The target was a protein phosphatase from Halobacteria, possibly a single domain of it.

Target sequence: MSRGDRFAPAAPGEEVVHGAAAPGFGRLDPTAAVDDWIAAMRERGVQRVCCLLSERQLERYGDLVGQYQRAFGREQVLHAPVPDHHLAARETLTDEVLPFFETADEQGEPVVTHCLAGIGRTGHVLAAWLVHARGYDPEGTIETVESTGRRPRDAVASGNATETELLALLESLA

The binder was a nanobody, numbered here sequentially along its chain, with three variable loops, CDR1 to CDR3.

Starting sequence: DVQLVESGGGLVQPGGSLRLSCAASESIFSFSTMAWYRQGPGEQRELVAVITSDGDTDYADSVKGRFTISRDNAKNMVYLLMSNLRPEDTAVYYCNREFGEPWGQGTQVTVSS

Predicted starting complex, target first:
């Protein structure tokens, strides 16, 4: 099933951490797409979900996190909201997202992380993972994630952070 | 830091047309999913049209075939072309970015004979 969900690994050759767009991205009623999205992720071998949607974006779904938990298991789902077009807080990465990815990586169990469009916040978080766990330096991780069609610099382009702030955050995660 | 300014509303006869405009103040507009909502008297705000950054569109059944959402990324503008208007289309229309905050002030559309 090809659905414009933008599912792809964090980098060429990455087998565990993936990015995607939210269920029903661009649809008037995204709730109708949730079951199909979950089925598509499971068909691809995904066993864990990290949802980056802001609380307001999540409200469009009713109980999306609960739907994920019922499908994947309560411990297999993380909701780590990141404000759209912003960097993730360092503590969100170090205390929630990266440990969640580490567990998936240690067990060889694919995880998908998603925001709304699967480009900005998703790209930022994937870049953070590659620095943290795959030996990338900050500029290299940004270039790699950009090669997959994502925008790890989205917060910078939006004027909500500087390039220096982005690079310093990434460096701190190595 | 995002402002949304709706315009183009007014009084129109049934069967008429209006084009609503939404000006956005941010430089990253071209990457945003944009939407039009409307709120009729005594009703909840309802989503009527969506356009993704790639130009894909979706519409509520009540307006499909009569309304067209479009965007001009160079101007940071979203439009709603409304044709064959009916009294039930009477509402305040709101532009929205990414299905979140902020909301603009809206623009009133009134369809009456």
């Amino acid at each position: 099933m090809s659905r414009g969900d933008r599912f792809a690994p964090a980098a060429p050759g990455e087998e565990v951490v993936h990015g995607a767009a939210a269920p029903g991205f661009g649809r008037l009623d995204p709730t109708a797409a949730v079951d199909d999205w979950i089925a598509a992720m499971r068909e691809r071998g995904v066993q864990r979900v990290c949802c980056l949607l802001s609380e307001r974006q999540l409200e469009r779904y009713g109980d999306l996190v609960g739907q994920y938990q019922r499908a994947f298991g309560r411990e297999q789902v993380l909701h780590a909201p990141v404000p759209d077009h912003h960097l993730a807080a360092r503590e969100t990465l170090t205390d929630e997202v990266l440990p969640f990815f580490e567990t998936a990586d240690e067990q060889g169990e694919p995880v998908v992380t998603h925001c709304l469009a699967g480009i900005g916040r998703t790209g930022h978080v994937l870049a953070a993972w590659l620095v943290h766990a795959r030996g990338y330096d900050p500029e290299g991780t940004i270039e790699t994630v950009e090669s997959t069609g994502r925008r790890p610099r989205d917060a910078v382009a939006s004027g909500n952070a500087t390039e220096t702030e982005l690079l310093a955050l990434l460096e701190s995660l190595a | 830091d995002v402002q949304l300014v709706e315009s183009g509303g007014g009084l129109v006869q049934p069967g008429g047309s209006l084009r609503l405009s939404c000006a956005a103040s941010e430089s990253i507009f071209s990457f945003s999913t944009m939407a039009w909502y409307r709120q009729g008297p005594g009703e909840q705000r309802e989503l009527v049209a969506v356009i993704t950054s790639d130009g894909d569109t979706d519409y509520a059944d009540s307006v499909k075939g009569r309304f067209t959402i479009s965007r001009d990324n160079a101007k940071n503008m979203v439009y709603l072309l409304m044709s064959n208007l009916r009294p039930e289309d009477t509402a305040v229309y709101y532009c929205n970015r990414e299905f979140g905050e902020p909301w603009g002030q809206g623009t009133q559309v009134t369809v009456s004979s």

The site on the target spanned loops bearing Arg6, Phe25 to Asp29, Asp84 to His86, Leu116, Ile119 and Arg151, and helical stretches bearing Arg56, Gln57, Arg60, Asp154, Ala157 and Ser158. All structures and effects on binding were computed, not measured. Each candidate was made from, and compared with, the best design so far, called the reference.

The first candidate had two CDR3 changes, lysine in place of Glu98 and proline in place of Glu101. Glu98 had lain against the target's Leu116, close to the like charge of Asp84, while Glu101 had formed a salt bridge with the target's Arg56. The pair left the nanobody a much weaker predicted binder. No reliable binding arrangement emerged. Losing two acids beside an arginine-rich surface may have been costly, as may proline's rigid backbone, but these effects could not be separated.

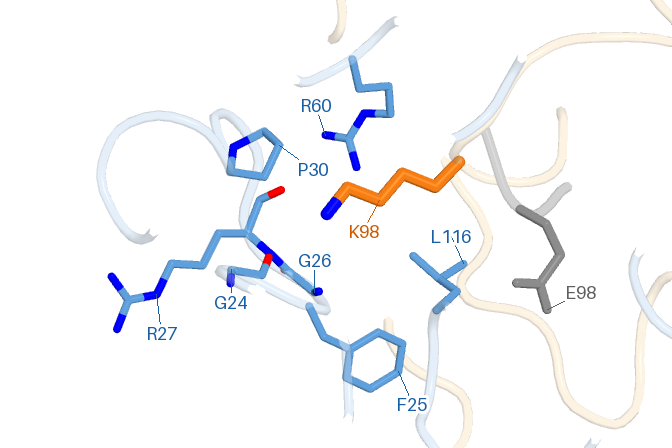
Lysine in place of Glu98, overlaid on the earlier design's pose near the target's Phe25, Arg60 and Leu116, with the old side chain gray, the new one orange and target residues blue. Only one of the repeated predictions is pictured each time, with dashes for its possible hydrogen bonds; a bond that most other predictions lack is treated as absent in the text.

Next came aspartate in place of Ser32 in CDR1 and glycine in place of Ser53 in CDR2. Ser32 had only grazed the target's His85, and Ser53 had made no lasting contact. With these changes, the binder was predicted to hold the target more tightly, and this candidate became the reference. The contacts did not explain why: Asp32 still grazed His85, Gly53 had no steady partner, and the binder's Arg45 now approached the like charge of the target's Arg56. Neither change could be credited alone.

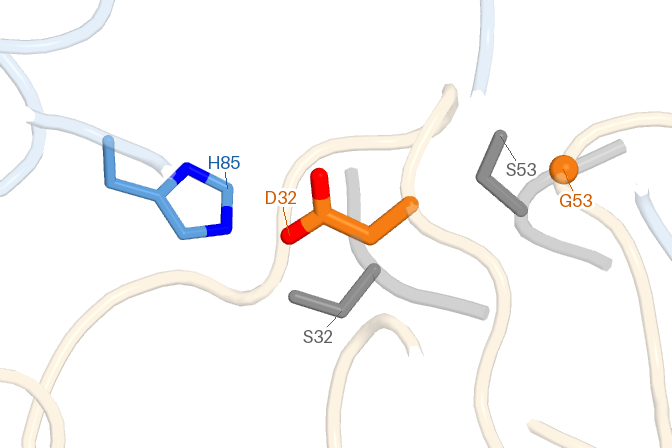
Aspartate in place of Ser32 and glycine in place of Ser53, shown with the target's His85.

Another candidate carried glutamate in place of Asp54 and asparagine in place of Asp58, both in CDR2. Asp54 had formed a salt bridge with the target's Arg6, while Asp58 had rested against Arg27 and Leu28 and hydrogen-bonded to the Leu28 backbone. I read the pair as a predicted loss for binding. Glu54 kept the salt bridge, but Asn58 traded the old contacts for a hydrogen bond to the target's Gly26 backbone. That altered grip was a plausible cause, although the longer acid at 54 may have contributed.

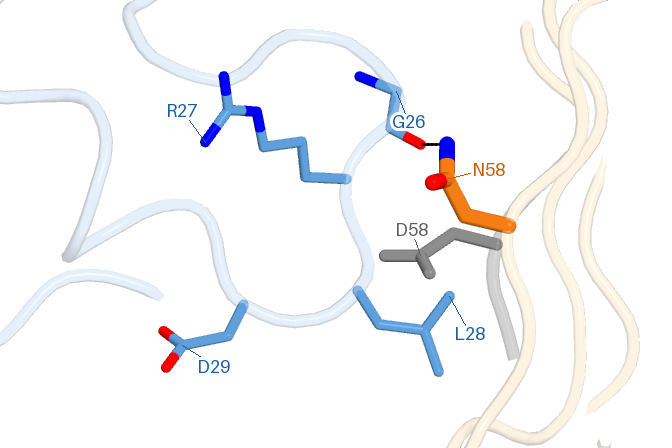
Asparagine in place of Asp58, beside the target's Gly26, Arg27, Leu28 and Asp29.

Histidine in place of Asp54 then altered only the partner of the target's Arg6. This left the nanobody a weaker binder in the model. A hydrogen bond replaced the salt bridge, and the binder's Val50 and Asp58 lost touch with the target's Gly26 and Arg27, respectively. A mostly neutral ring probably complemented arginine less well than a carboxylate had.

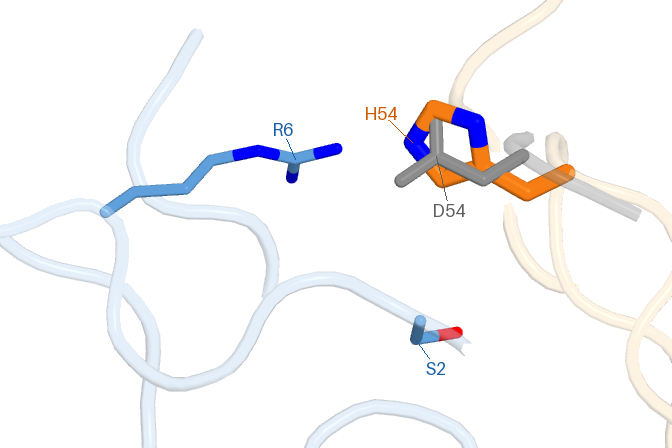
Histidine in place of Asp54, with the target's Ser2 and Arg6.

In CDR1, leucine was tried in place of Glu26, which had brushed the target's Ala157 and Ser158. With this change, the binder was expected to bind about as tightly, and the reference was kept. Leu26 made only glancing contact with Ser158, suggesting that this position lay too near the rim for its charge to matter much.

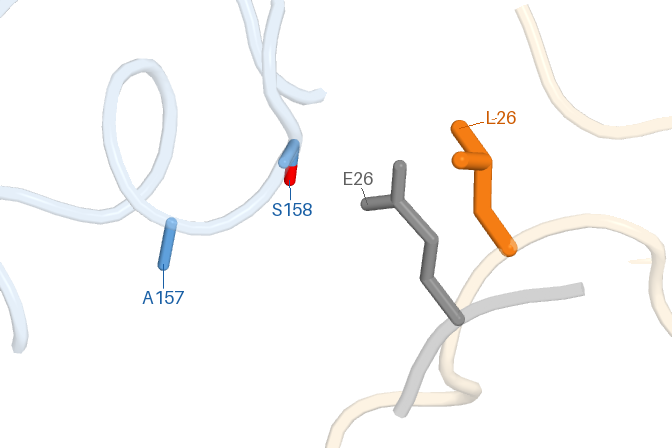
Leucine in place of Glu26, near the target's Ala157 and Ser158.

The next candidate combined threonine in place of Asp32, which had grazed the target's His85, with leucine in place of Asp54, the partner of its Arg6. Together they amounted to a large predicted loss for binding. Thr32 still skimmed His85, while Leu54 hardly reached Arg6, and the binder's Val50 slipped off the target's Gly26. The missing salt bridge was the likelier cause, since leucine offered neither charge nor hydrogen bonding, but a cost at 32 could not be excluded.

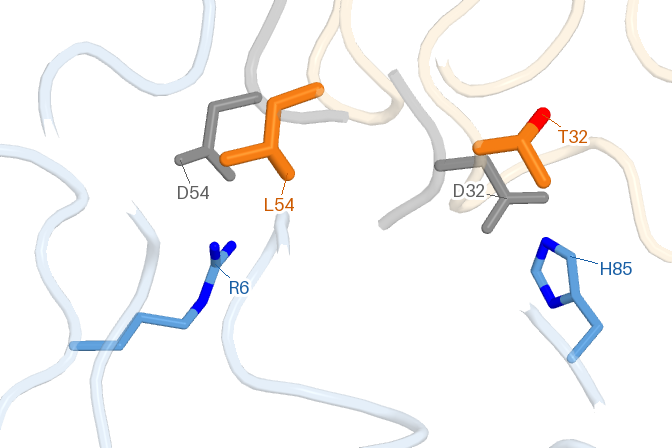
Leucine in place of Asp54 and threonine in place of Asp32, with the target's Arg6 and His85.

Isoleucine in place of Phe31 in CDR1 was then paired with alanine in place of Glu98. In the reference, Phe31 lay against the target's Ile119 and Arg151, and Glu98 met His85 and Leu116 and made a backbone hydrogen bond with Gln57. The changes left the nanobody a far weaker predicted binder. Ile31 kept both partners, but Ala98 retained only a light touch on Leu116, and a new contact between the binder's Thr33 and the target's Phe25 did not compensate. The contacts pointed toward position 98, though losing the aromatic ring at 31 may also have mattered.

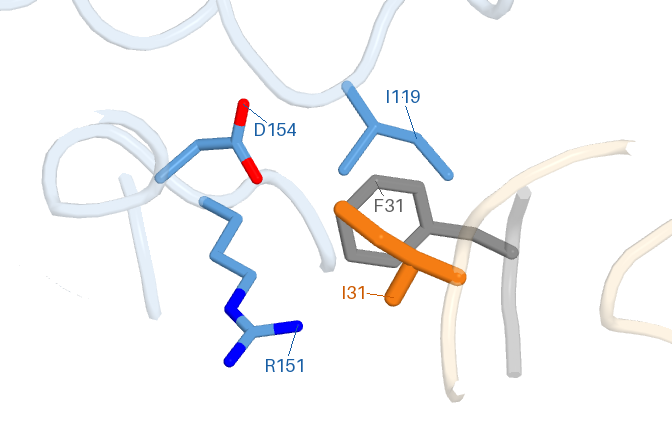
Isoleucine in place of Phe31, with the target's Ile119, Arg151 and Asp154.

Serine in place of Phe99 changed a CDR3 residue that had nestled against the target's Arg60 and Leu116. With serine there, the binder appeared in the model to bind less tightly. Ser99 lay against the target's Asp84 instead, and the binder's Glu98 lost its hydrogen bond with Gln57. A new salt bridge between the binder's Asp56 and the target's Arg3 was not enough. A small polar group presumably could not cover the surface that the ring had buried.

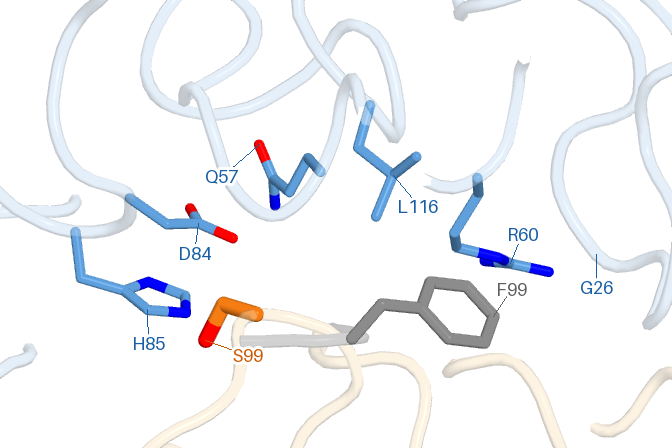
Serine in place of Phe99, among the target's Gln57, Arg60, Asp84, His85 and Leu116.

One position further along, tyrosine was tried in place of Gly100, which had only skirted the target's Arg56. By the prediction, this was a large loss for binding. Tyr100 pressed against the target's Asp84 and the binder's Phe31 reached Asp154, while its Val50 left Gly26. The ring may have crowded the interface, or CDR3 may have needed a backbone shape that glycine adopts easily.

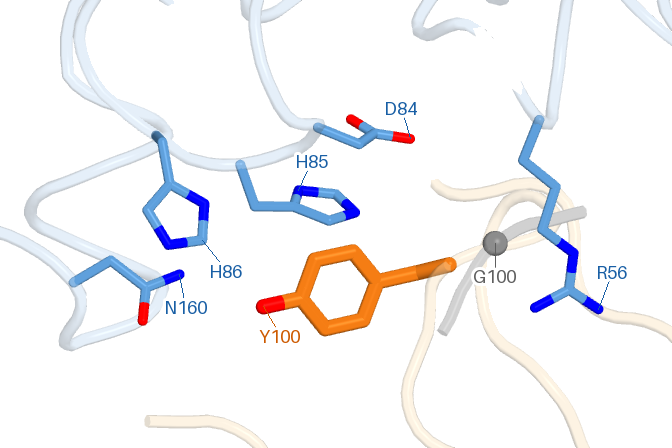
Tyrosine in place of Gly100, near the target's Arg56, Asp84, His85 and His86.

Back in CDR2, a candidate had leucine in place of Thr52, which had sat against the target's Phe25 and Gly26. It came out a weaker binder in the calculation. Leu52 kept those contacts and added the target's Arg3, but the binder's Asp54 lost its salt bridge with Arg6, and its Asp58 lost Arg27. The larger side chain seemed to have displaced useful neighbours.

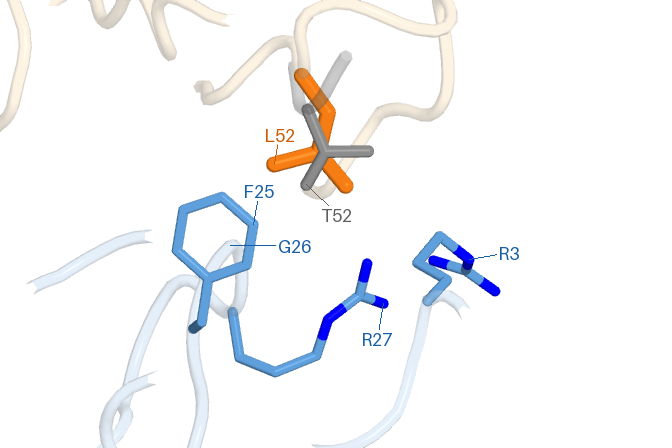
Leucine in place of Thr52, with the target's Arg3, Phe25, Gly26 and Arg27.

Tyrosine in place of Asp54 put an aromatic residue where the salt bridge to the target's Arg6 had been. With it, the binder was predicted to bind much less tightly. Tyr54 made only marginal contact with the target's Arg6 and Ile119, and the binder's Val50 again lost Gly26. As with histidine and leucine, bulk apparently could not stand in for negative charge.

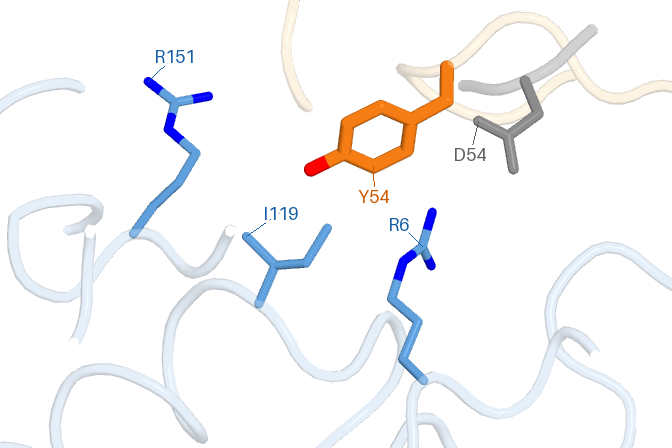
Tyrosine in place of Asp54, with the target's Arg6, Ile119 and Arg151.

Leucine was then tried in place of Phe31, the residue lying across the target's Ile119 and Arg151. I counted this as a modelled loss for binding. Leu31 held on to Ile119 but not Arg151. A flat aromatic face can lie along an arginine side chain, and leucine probably lacked that shape and reach.

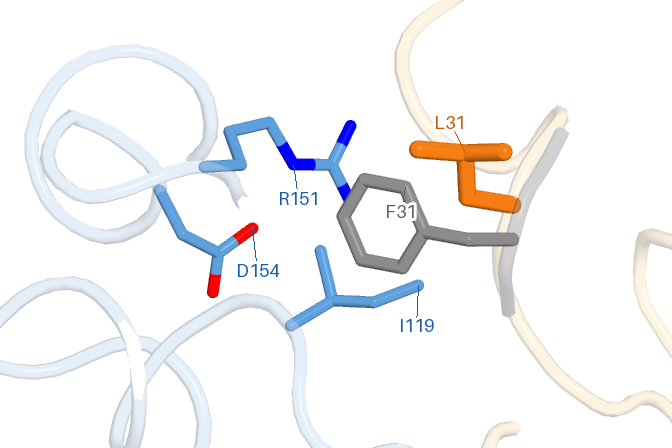
Leucine in place of Phe31, beside the target's Ile119, Arg151 and Asp154.

Also in CDR1, alanine was put in place of Phe29, which had leaned on the target's Ala157. This left the nanobody a roughly equal binder by prediction, and the reference stood. Ala29 had no steady partner, and other contacts shifted: the binder's Glu98 gained a salt bridge with the target's Arg60, while its Arg97 left His85. Either the ring had contributed little or the rearrangement offset its removal.

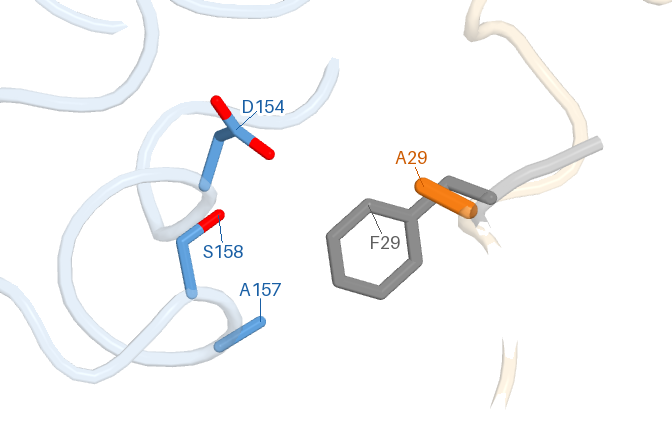
Alanine in place of Phe29, near the target's Asp154, Ala157 and Ser158.

Aspartate in place of Glu98 shortened the acid that had touched the target's His85 and Leu116, near Asp84, and made a backbone hydrogen bond with Gln57. With this change, the binder was computed to bind more tightly, and the candidate became the reference. Asp98 kept the Gln57 and Leu116 contacts and now hydrogen-bonded to His85. It remained close to Asp84, so the gain probably came from better placement of the carboxylate rather than from escaping repulsion.

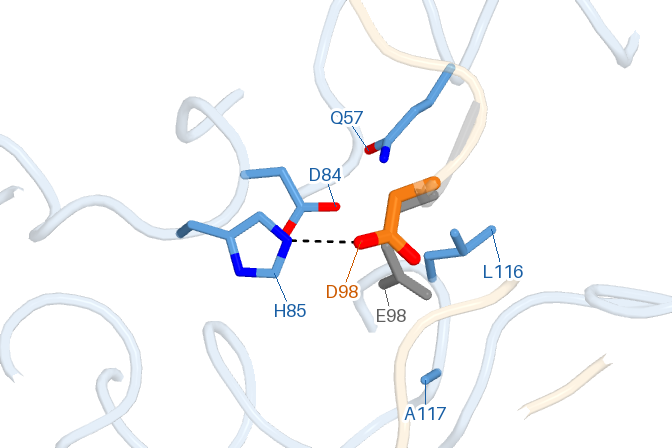
Aspartate in place of Glu98, among the target's Gln57, Asp84, His85, Leu116 and Ala117.

On that background, leucine in place of Phe31 was combined with leucine in place of Thr52. Phe31 had been touching the target's Ile119, Arg151 and Asp154, and Thr52 its Phe25 and Gly26. The combination was a large predicted loss for binding. Leu31 kept only Ile119, and although Leu52 retained its partners, the binder's Asp54 again lost the target's Arg6. A new salt bridge from the binder's Asp56 to the target's Arg27 did not make up for this. The costs seen for each change alone seemed to have accumulated.

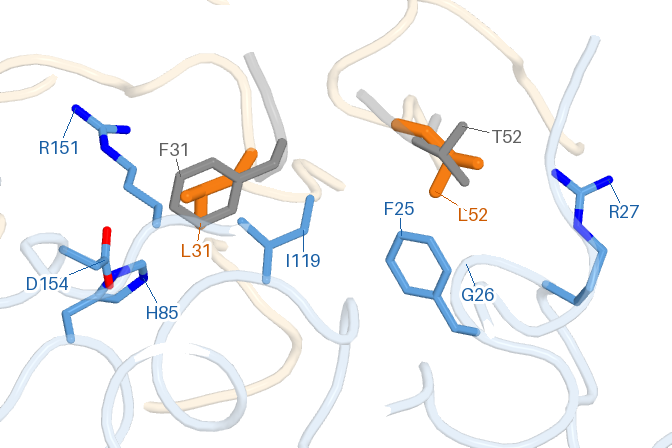
Leucine in place of both Phe31 and Thr52, with the target's Phe25, Gly26, Ile119, Arg151 and Asp154.

The best design overall carried aspartate in place of Ser32, glycine in place of Ser53 and aspartate in place of Glu98. It was predicted to bind far better than the starting nanobody, though its modelled interface was only moderately certain.

Final sequence: DVQLVESGGGLVQPGGSLRLSCAASESIFSFDTMAWYRQGPGEQRELVAVITGDGDTDYADSVKGRFTISRDNAKNMVYLLMSNLRPEDTAVYYCNRDFGEPWGQGTQVTVSS

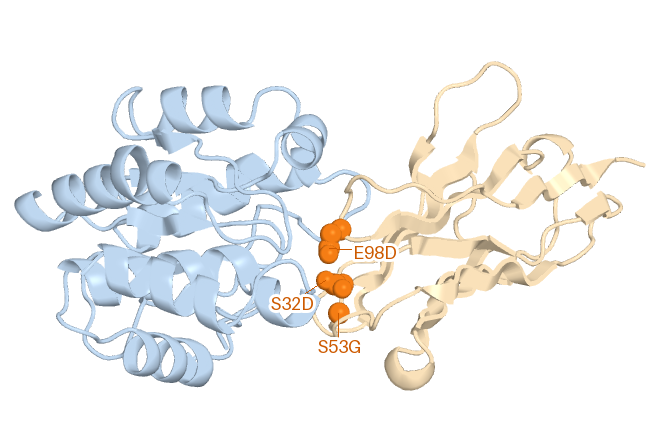
The whole final complex, with the target pale blue, the binder pale orange and the side chains that differ from the start as orange spheres.

For this target, the predictions favored short acids at binder positions 54, facing Arg6, and 98, facing His85. They favored phenylalanine at 31, against the target's Ile119 and Arg151, and at 99, against its Arg60 and Leu116, along with compact threonine at 52 and glycine at 100. The binder's Asp32 and Gly53 were supported only as a pair, and its Asp58 and Glu101 looked worth keeping, although neither was changed alone. Its Leu47 and Val50, which lay against the target's Leu28, went untested, while positions 26 and 29 tolerated the changes tried. The things to avoid, according to the models, were removing the charge at 54, giving up the rings at 31 and 99, and adding bulk at 52 or 100, even where it brought a new contact.